# A Helical Minibinder on the Strands of Holo-ACP Synthase

The surface covered by this binder was a set of largely hydrophobic β-strands, bordered by loops and a few charged side chains. It belonged to holo-[acyl-carrier-protein] synthase from an unclassified Candidatus Bipolaricaulota organism. All structures and outcomes here were computed, with a prediction model scoring each interface in place of laboratory measurement.

Target sequence, possibly one domain of the enzyme: MGHYKGGKAADCPLSRIGVDLVEVKRIHELLERYGDRFLQRFFSPAEVSYALAVPSPLREERLAARFAAKEAFIKALGKTVPLREVQVLKGERGAPSLEFRGKRYPVSLSHTRDLAVAVVLIPPGRSA

Starting binder, 63 residues in three helices: MDEEIREILKKLAKKAVADGNGATVEDLTPEQQKKFVEYVMSSSKEGNPEFIKELLKLIKEAA

The predicted pose of the binder on its target:
Amino acid sequence: MGHYKGGKAADCPLSRIGVDLVEVKRIHELLERYGDRFLQRFFSPAEVSYALAVPSPLREERLAARFAAKEAFIKALGKTVPLREVQVLKGERGAPSLEFRGKRYPVSLSHTRDLAVAVVLIPPGRSA
Amino acid sequence: MDEEIREILKKLAKKAVADGNGATVEDLTPEQQKKFVEYVMSSSKEGNPEFIKELLKLIKEAA
Repeated sequence: MGHYKGGKAADCPLSRIGVDLVEVKRIHELLERYGDRFLQRFFSPAEVSYALAVPSPLREERLAARFAAKEAFIKALGKTVPLREVQVLKGERGAPSLEFRGKRYPVSLSHTRDLAVAVVLIPPGRSA
Repeated sequence: MDEEIREILKKLAKKAVADGNGATVEDLTPEQQKKFVEYVMSSSKEGNPEFIKELLKLIKEAA
């Protein structure tokens, strides 16, 4: 029997988990079509600098991973927010962290040449 | 990797493939969610989360 009485994230006593995947070729296509508009709409200046520090195709792989993390966060959050405000940062020893409006959330991400995946956690009792 | 974690990853991979671009944990039991959260939190501190690489592999296999 479930103890969950319905409602949305505000009533859930459990962590929310978002998982997302992004094809690297989709990032390439968006960059090709929209250029800087794509970058400025969806990424912070720090994230853009991180991606542009390397050539293609690694650049697109970095962007795909960050985009997957942002989408995973939105799915875990249960509402849409501006994606450039959802920032993936490097923590100590290079481990990534996700920050939104002054709060940090656990994130794990990985990618191949073709695909990026991210997992984001929103611990219980945390509002965004 | 613990077998319970691998089972959770398989569920997440199937949801990610089915949705094309994302899953949430609606299909995980409360016990599975707790187990997964604890695992991810400990793995993130290490900075080398092998589970995400396995998840990517499982997603490719399910696709």

At each step, a script made one or two swaps in the template, the best design so far. Swapped residues always belong to the binder, and the residues they touch belong to the target.

## The strand face and its borders

Step 1 was L12→F + L55→G. L12, in helix 1, had packed against V19, and L55, in helix 3, against V117. The variant was inferior by the score and was dropped. It could not be placed on the target with confidence, so its contacts were unknown. Added bulk at 12 or a helix-weakening glycine at 55 could have been responsible.

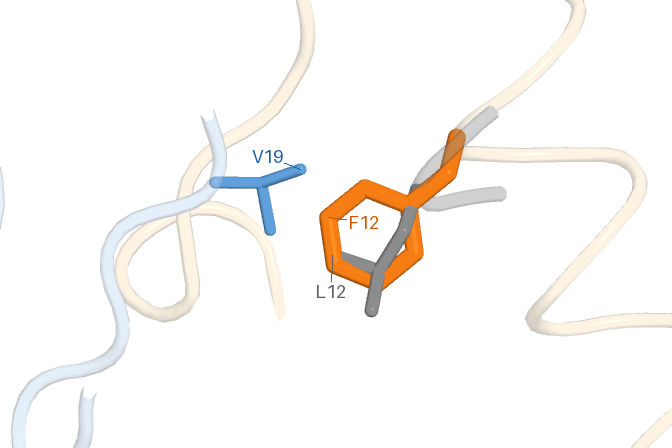
L12→F near target V19, with the variant overlaid on the earlier pose, the old side chain gray, the new one orange and target residues blue. In every panel, a dashed line is a polar contact in that particular model; the text goes by what most predictions agree on, which may be fewer bonds.

Step 2 combined V37→Y + A63→R. V37, in helix 2, had rested on S15, while the terminal A63 had no steady partner. The modelled interface improved greatly, and this became the template. Y37 reached L121 and P123, R63 formed a salt bridge with E23, and binder N21 gained a backbone hydrogen bond with L21. An aromatic ring suits such nonpolar neighbors and arginine complements glutamate, but their contributions were not separated.

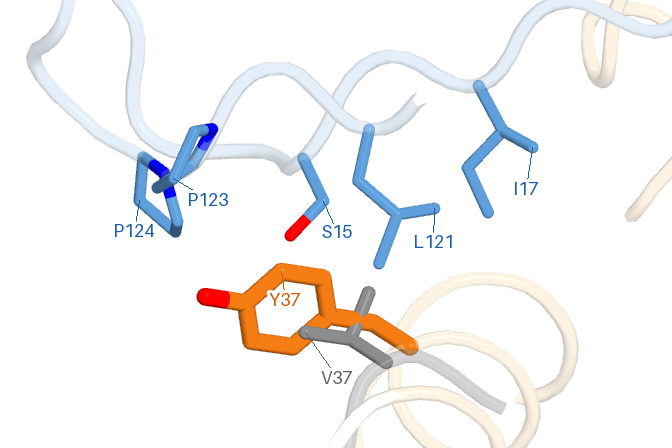
V37→Y with target S15, I17, L121 and P123.

Step 3 introduced V25→L + P30→W. Loop residue V25 had packed on I17 and shared a backbone hydrogen bond with it; P30, in helix 2, had only grazed L14. The modelled interface deteriorated, and the template stayed. W30 lay against P13, but L25 kept just a faint touch on I17. Loosening the loop's hold on that strand may have outweighed the new contact.

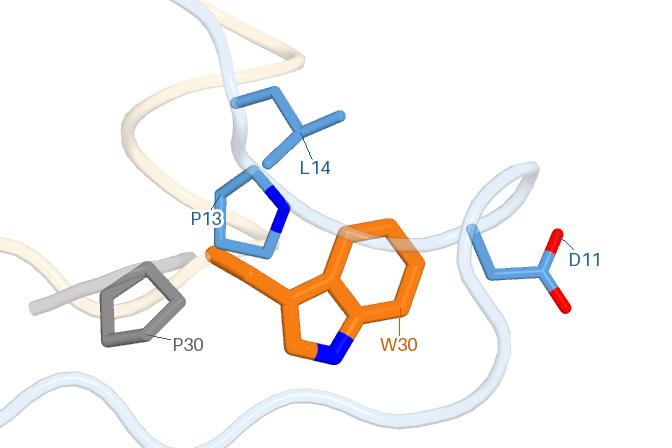
P30→W beside target D11, P13 and L14.

Step 4, S44→I, replaced a helix 2 serine that had scarcely reached S108. The result was superior by the score and was carried forward. I44 packed across P106, V107 and S108, and binder Y37 now also met I17. The larger, nonpolar side chain probably covered surface that serine had left open.

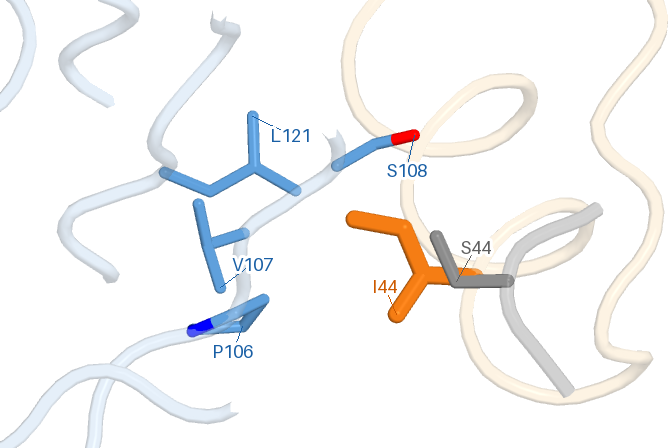
S44→I with target P106, V107, S108 and L121.

In step 5, M41→A + R63→L altered a helix 2 methionine lying on P106 and L121 and the arginine that paired with E23 and leaned on L115. The score was essentially unchanged, so the template was retained. A41 only brushed L121, and L63 only brushed L115. The contacts did not explain why these losses cost so little, but the salt bridge appeared dispensable in this combination.

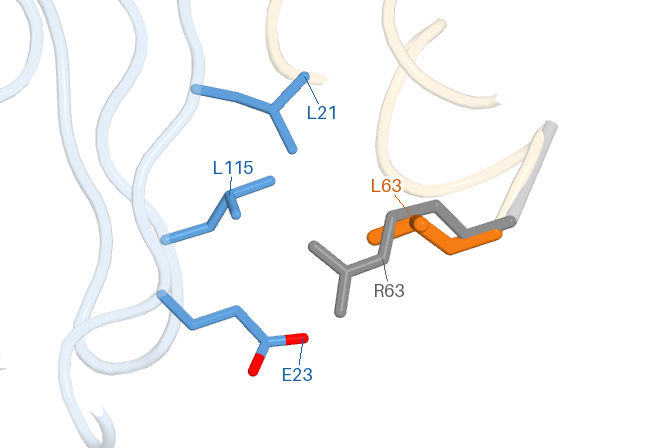
R63→L near target L21, E23 and L115.

## The packing under helices 2 and 3

Step 6 was I52→S. From helix 3, I52 had spanned S108, L109 and S110 on one strand and V117, A118 and V119 on the next. The modelled interface deteriorated sharply, and the swap was discarded. S52 offered only a hydrogen bond to S108. So small a side chain probably left a gap between the helix and the strands.

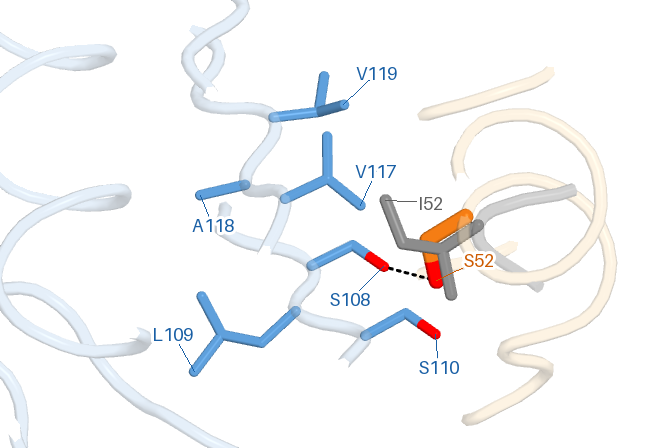
I52→S over target S108–S110 and V117–V119.

Step 7 made F36→L + V40→S in helix 2, where F36 had touched I17 and V40 had touched L121. The score held about level, and neither swap was kept. Both smaller residues still met the same partners, which may explain the tolerance. Elsewhere, binder A23 traded its backbone hydrogen bond with V19 for packing, while T24 lost K75 and R63 packed less against E23.

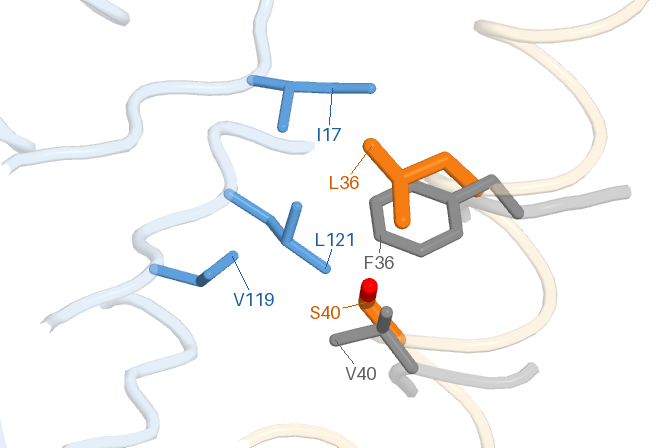
F36→L + V40→S with target I17, V119 and L121.

Step 8, T24→D + I52→S, changed a loop threonine resting on K75 together with the isoleucine spanning the two strands. This variant was inferior by the score and was set aside. Despite its opposite charge, D24 made no steady contact with K75, and S52 again hydrogen-bonded to S108. Binder N21 also let go of L21, and I59 of V117. The serine could account for the decline, given step 6, leaving the aspartate's effect uncertain.

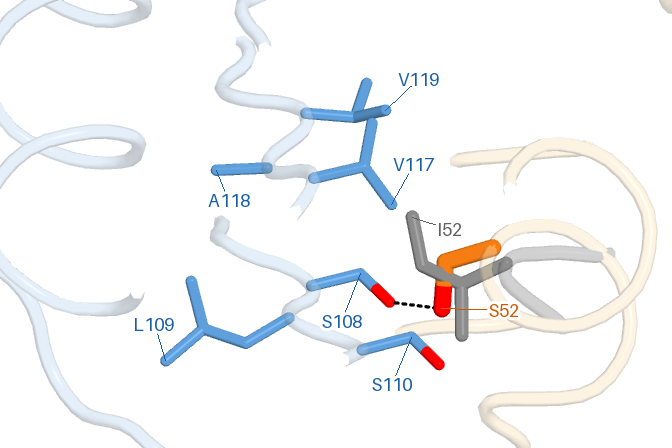
I52→S facing target S108, S110, V117 and V119.

Step 9, L55→I, exchanged the leucine on V117 for its isomer. The modelled interface deteriorated, and leucine stayed. I55 made only glancing contact with V117 and V119. Isoleucine branches closer to the backbone, so the loss probably reflected shape, with hydrophobicity nearly constant.

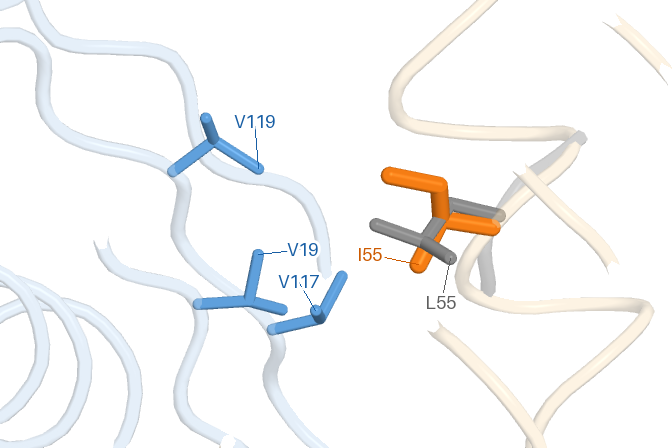
L55→I near target V19, V117 and V119.

Step 10 applied M41→T to the methionine on P106 and L121. By the score it was inferior, and it was not adopted. T41 hardly reached L121, while binder Y37 lost its packing on I17 and N21 its packing on L21. Shortening alone was an incomplete explanation, since alanine had been tolerated alongside R63→L. Threonine's polar, β-branched side chain may have sat poorly in this helix.

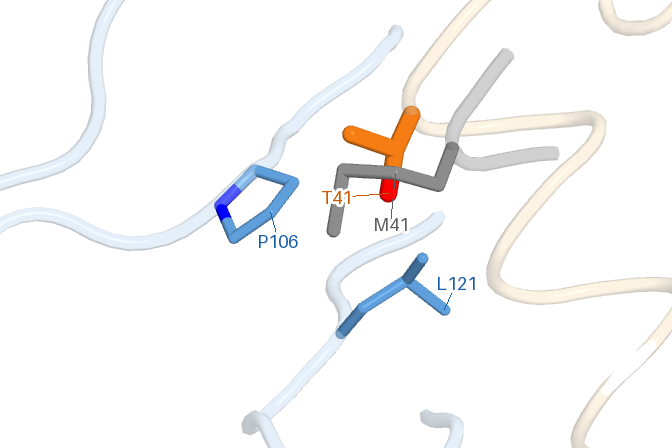
M41→T beside target P106 and L121.

## The loop and the helix flanks

Step 11 paired A23→I + P49→T. Loop residue A23 had shared a backbone hydrogen bond with V19, and P49, in helix 3, had no consistent target contact. The modelled interface improved, making this the new template. I23 lay across V19, D20 and L21, and its backbone hydrogen-bonded to K75; T49 just skimmed S108. Binder L56 gained packing on T112, although the backbone bonds to V19 and L21 disappeared, as did the contacts of T24 with K75 and I59 with V117. Isoleucine's broader coverage was a plausible cause, but neither swap was tested alone.

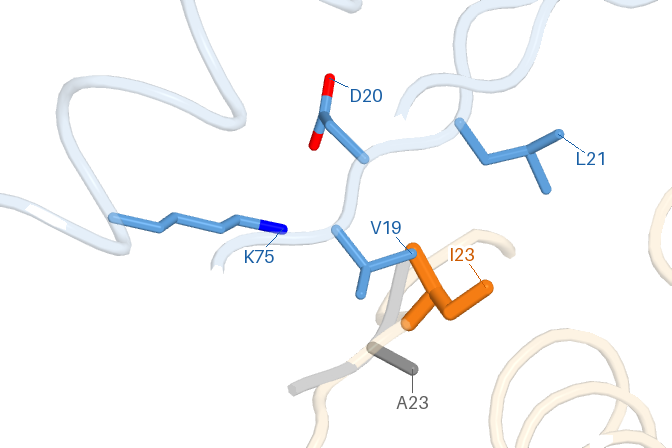
A23→I with target V19, D20, L21 and K75, the old binder overlaid on the new pose.

Step 12, I44→W, enlarged the residue covering P106, V107 and S108. The score barely moved, and isoleucine was kept. W44 still packed on P106 and hydrogen-bonded to the backbone of P96, while binder V40 picked up V119. These gains apparently offset the reduced coverage of V107 and S108.

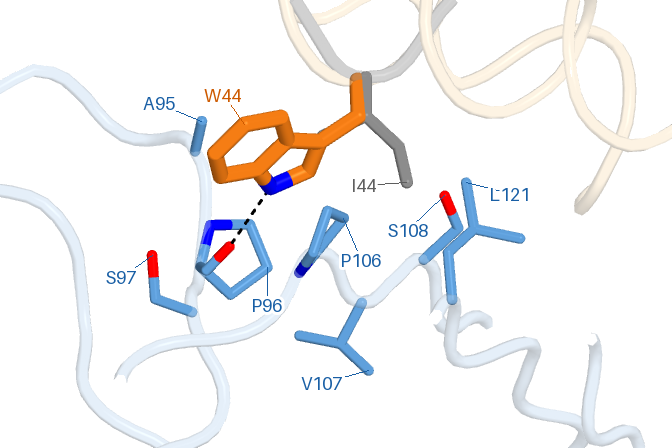
I44→W among target P96, P106, V107 and S108.

Step 13 was Q33→V + K60→T. Q33, in helix 2, had lightly touched I17, and K60, in helix 3, had formed a salt bridge with D114. The variant scored about the same, leaving the template in place. V33 brushed L14 and I17, and T60 brushed L115. The lost charge pair may have been worth little because water competes for such partners at an interface's rim.

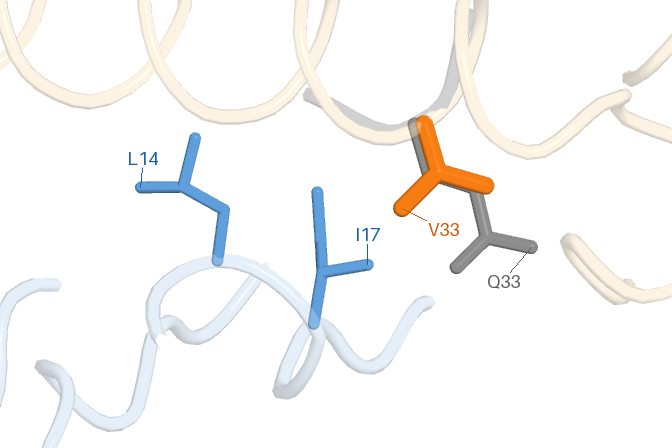
Q33→V near target L14 and I17.

## The strands around S108 and V117

Step 14, L55→F + L56→F, changed neighboring leucines in helix 3. L55 had rested on V117, and L56 on S110, H111, T112, L115 and V117. The variant was far inferior by the score and was dropped. F55 added V19, but F56 lost S110, binder I52 lost A118 and N21 no longer packed on L21. The rigid rings may have kept the helix from seating closely, though neither could be blamed individually.

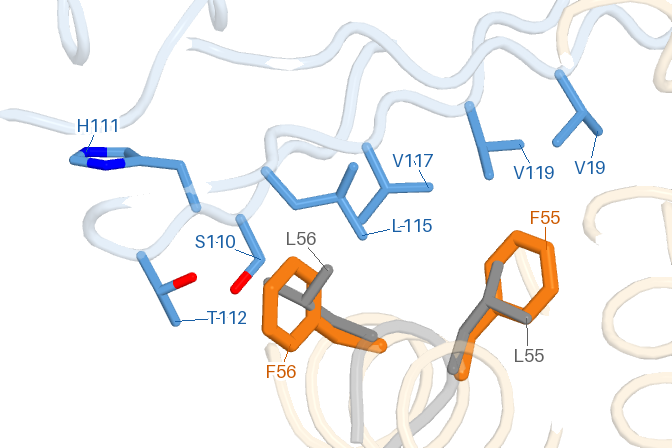
L55→F + L56→F with target V19, S110, H111, T112, L115 and V117.

Step 15, I44→S, returned serine to the position over P106, V107 and S108. The modelled interface deteriorated steeply, so I44 remained. S44 made only marginal contact with that stretch, and binder V40's new packing on V119 did not make up for it. Together with steps 4 and 12, this suggested a need for nonpolar bulk, with some freedom in shape.

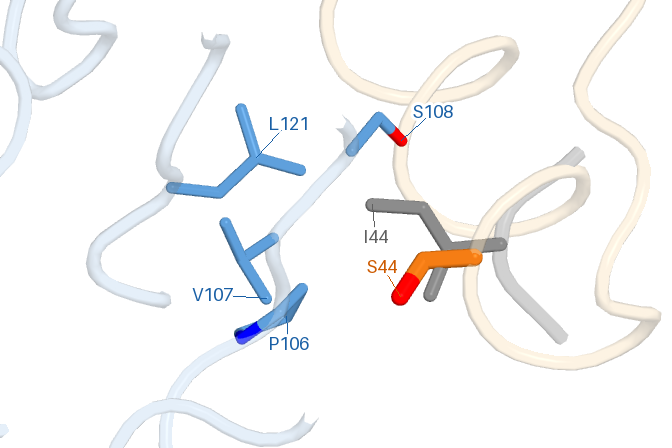
I44→S with target P106, V107, S108 and L121.

Step 16, K53→A, trimmed a helix 3 lysine that had only grazed S110. The score showed no clear change, and the template stood. A53 grazed S110 too, suggesting that the long, charged side chain had added little.

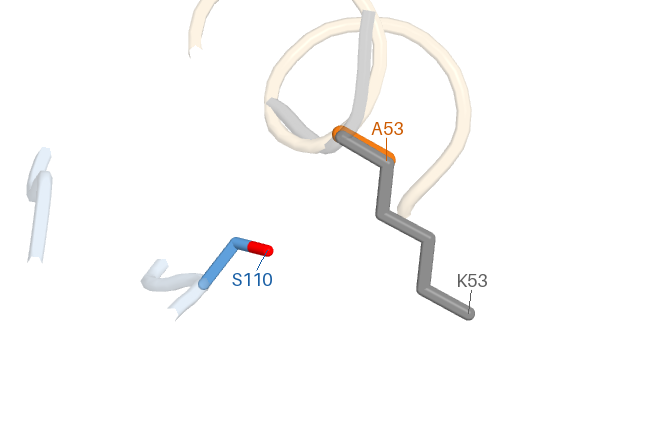
K53→A beside target S110.

Step 17 combined A16→L + I52→N. A16, in helix 1, had faintly touched L21, and I52 had covered S108–S110 and V117–V119. The variant was about even by the score and was not adopted. L16 packed on V19, D20 and L21, while N52 hydrogen-bonded to the side chain and backbone of S108 and packed on S110. The binder's loop also shifted its contacts: the G20 and G22 backbones bonded to K75 in place of I23, T24 bonded to the V19 backbone, and I23 and N21 lost packing on V19 and L21, respectively. Asparagine may have filled the site better than serine, or L16 may have compensated for a loss.

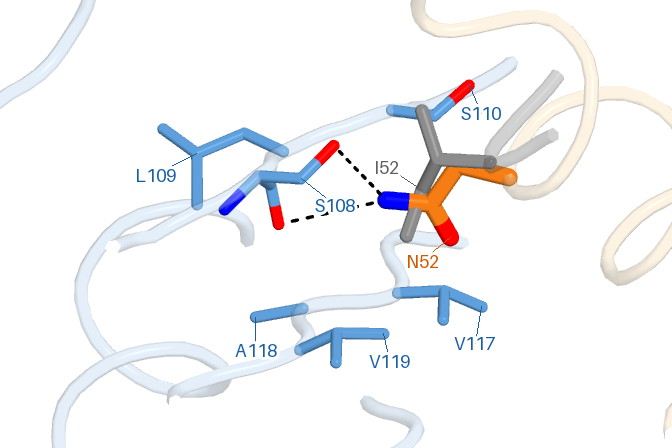
I52→N over target S108–S110 and V117–V119.

## What the surface favored

The best design came from step 11 and carried A23→I + V37→Y + S44→I + P49→T + A63→R. Its modelled interface was confident and far superior to the starting one by the score.

Final binder: MDEEIREILKKLAKKAVADGNGITVEDLTPEQQKKFYEYVMSSIKEGNTEFIKELLKLIKEAR

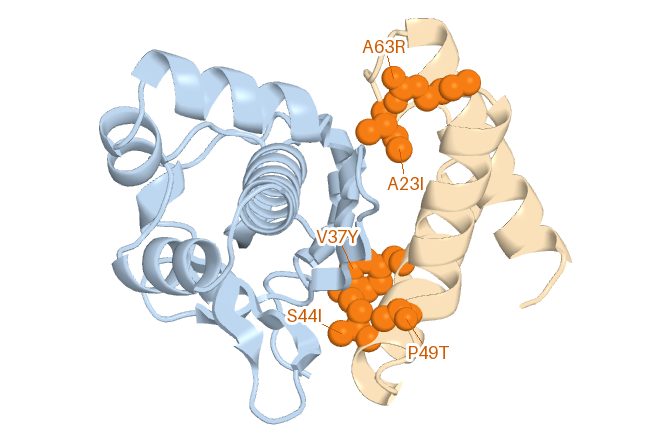
The whole final complex, with the target pale blue, the binder pale orange and side chains differing from the start as orange spheres.

The predictions favored well-fitted nonpolar side chains across the strands. On the binder, that meant a large hydrophobe at 44 over target P106–S108, isoleucine at 52 spanning target S108–S110 and V117–V119, and leucines at 55 and 56 around target V117. Asparagine at 52 held level only in the company of L16. The best design also placed I23 on target V19–L21 and Y37 on target I17, L121 and I122, though each arrived with another swap.

Binder positions 33, 36, 40 and 53 appeared more forgiving, and either salt bridge, to target E23 or D114, could be lost in the combinations tried. The predictions argued against serine at 44 or 52, threonine at 41, isoleucine at 55 and paired phenylalanines at 55 and 56. They also favored preserving the hold of binder V25 on target I17 and avoiding the combination of phenylalanine at 12 with glycine at 55.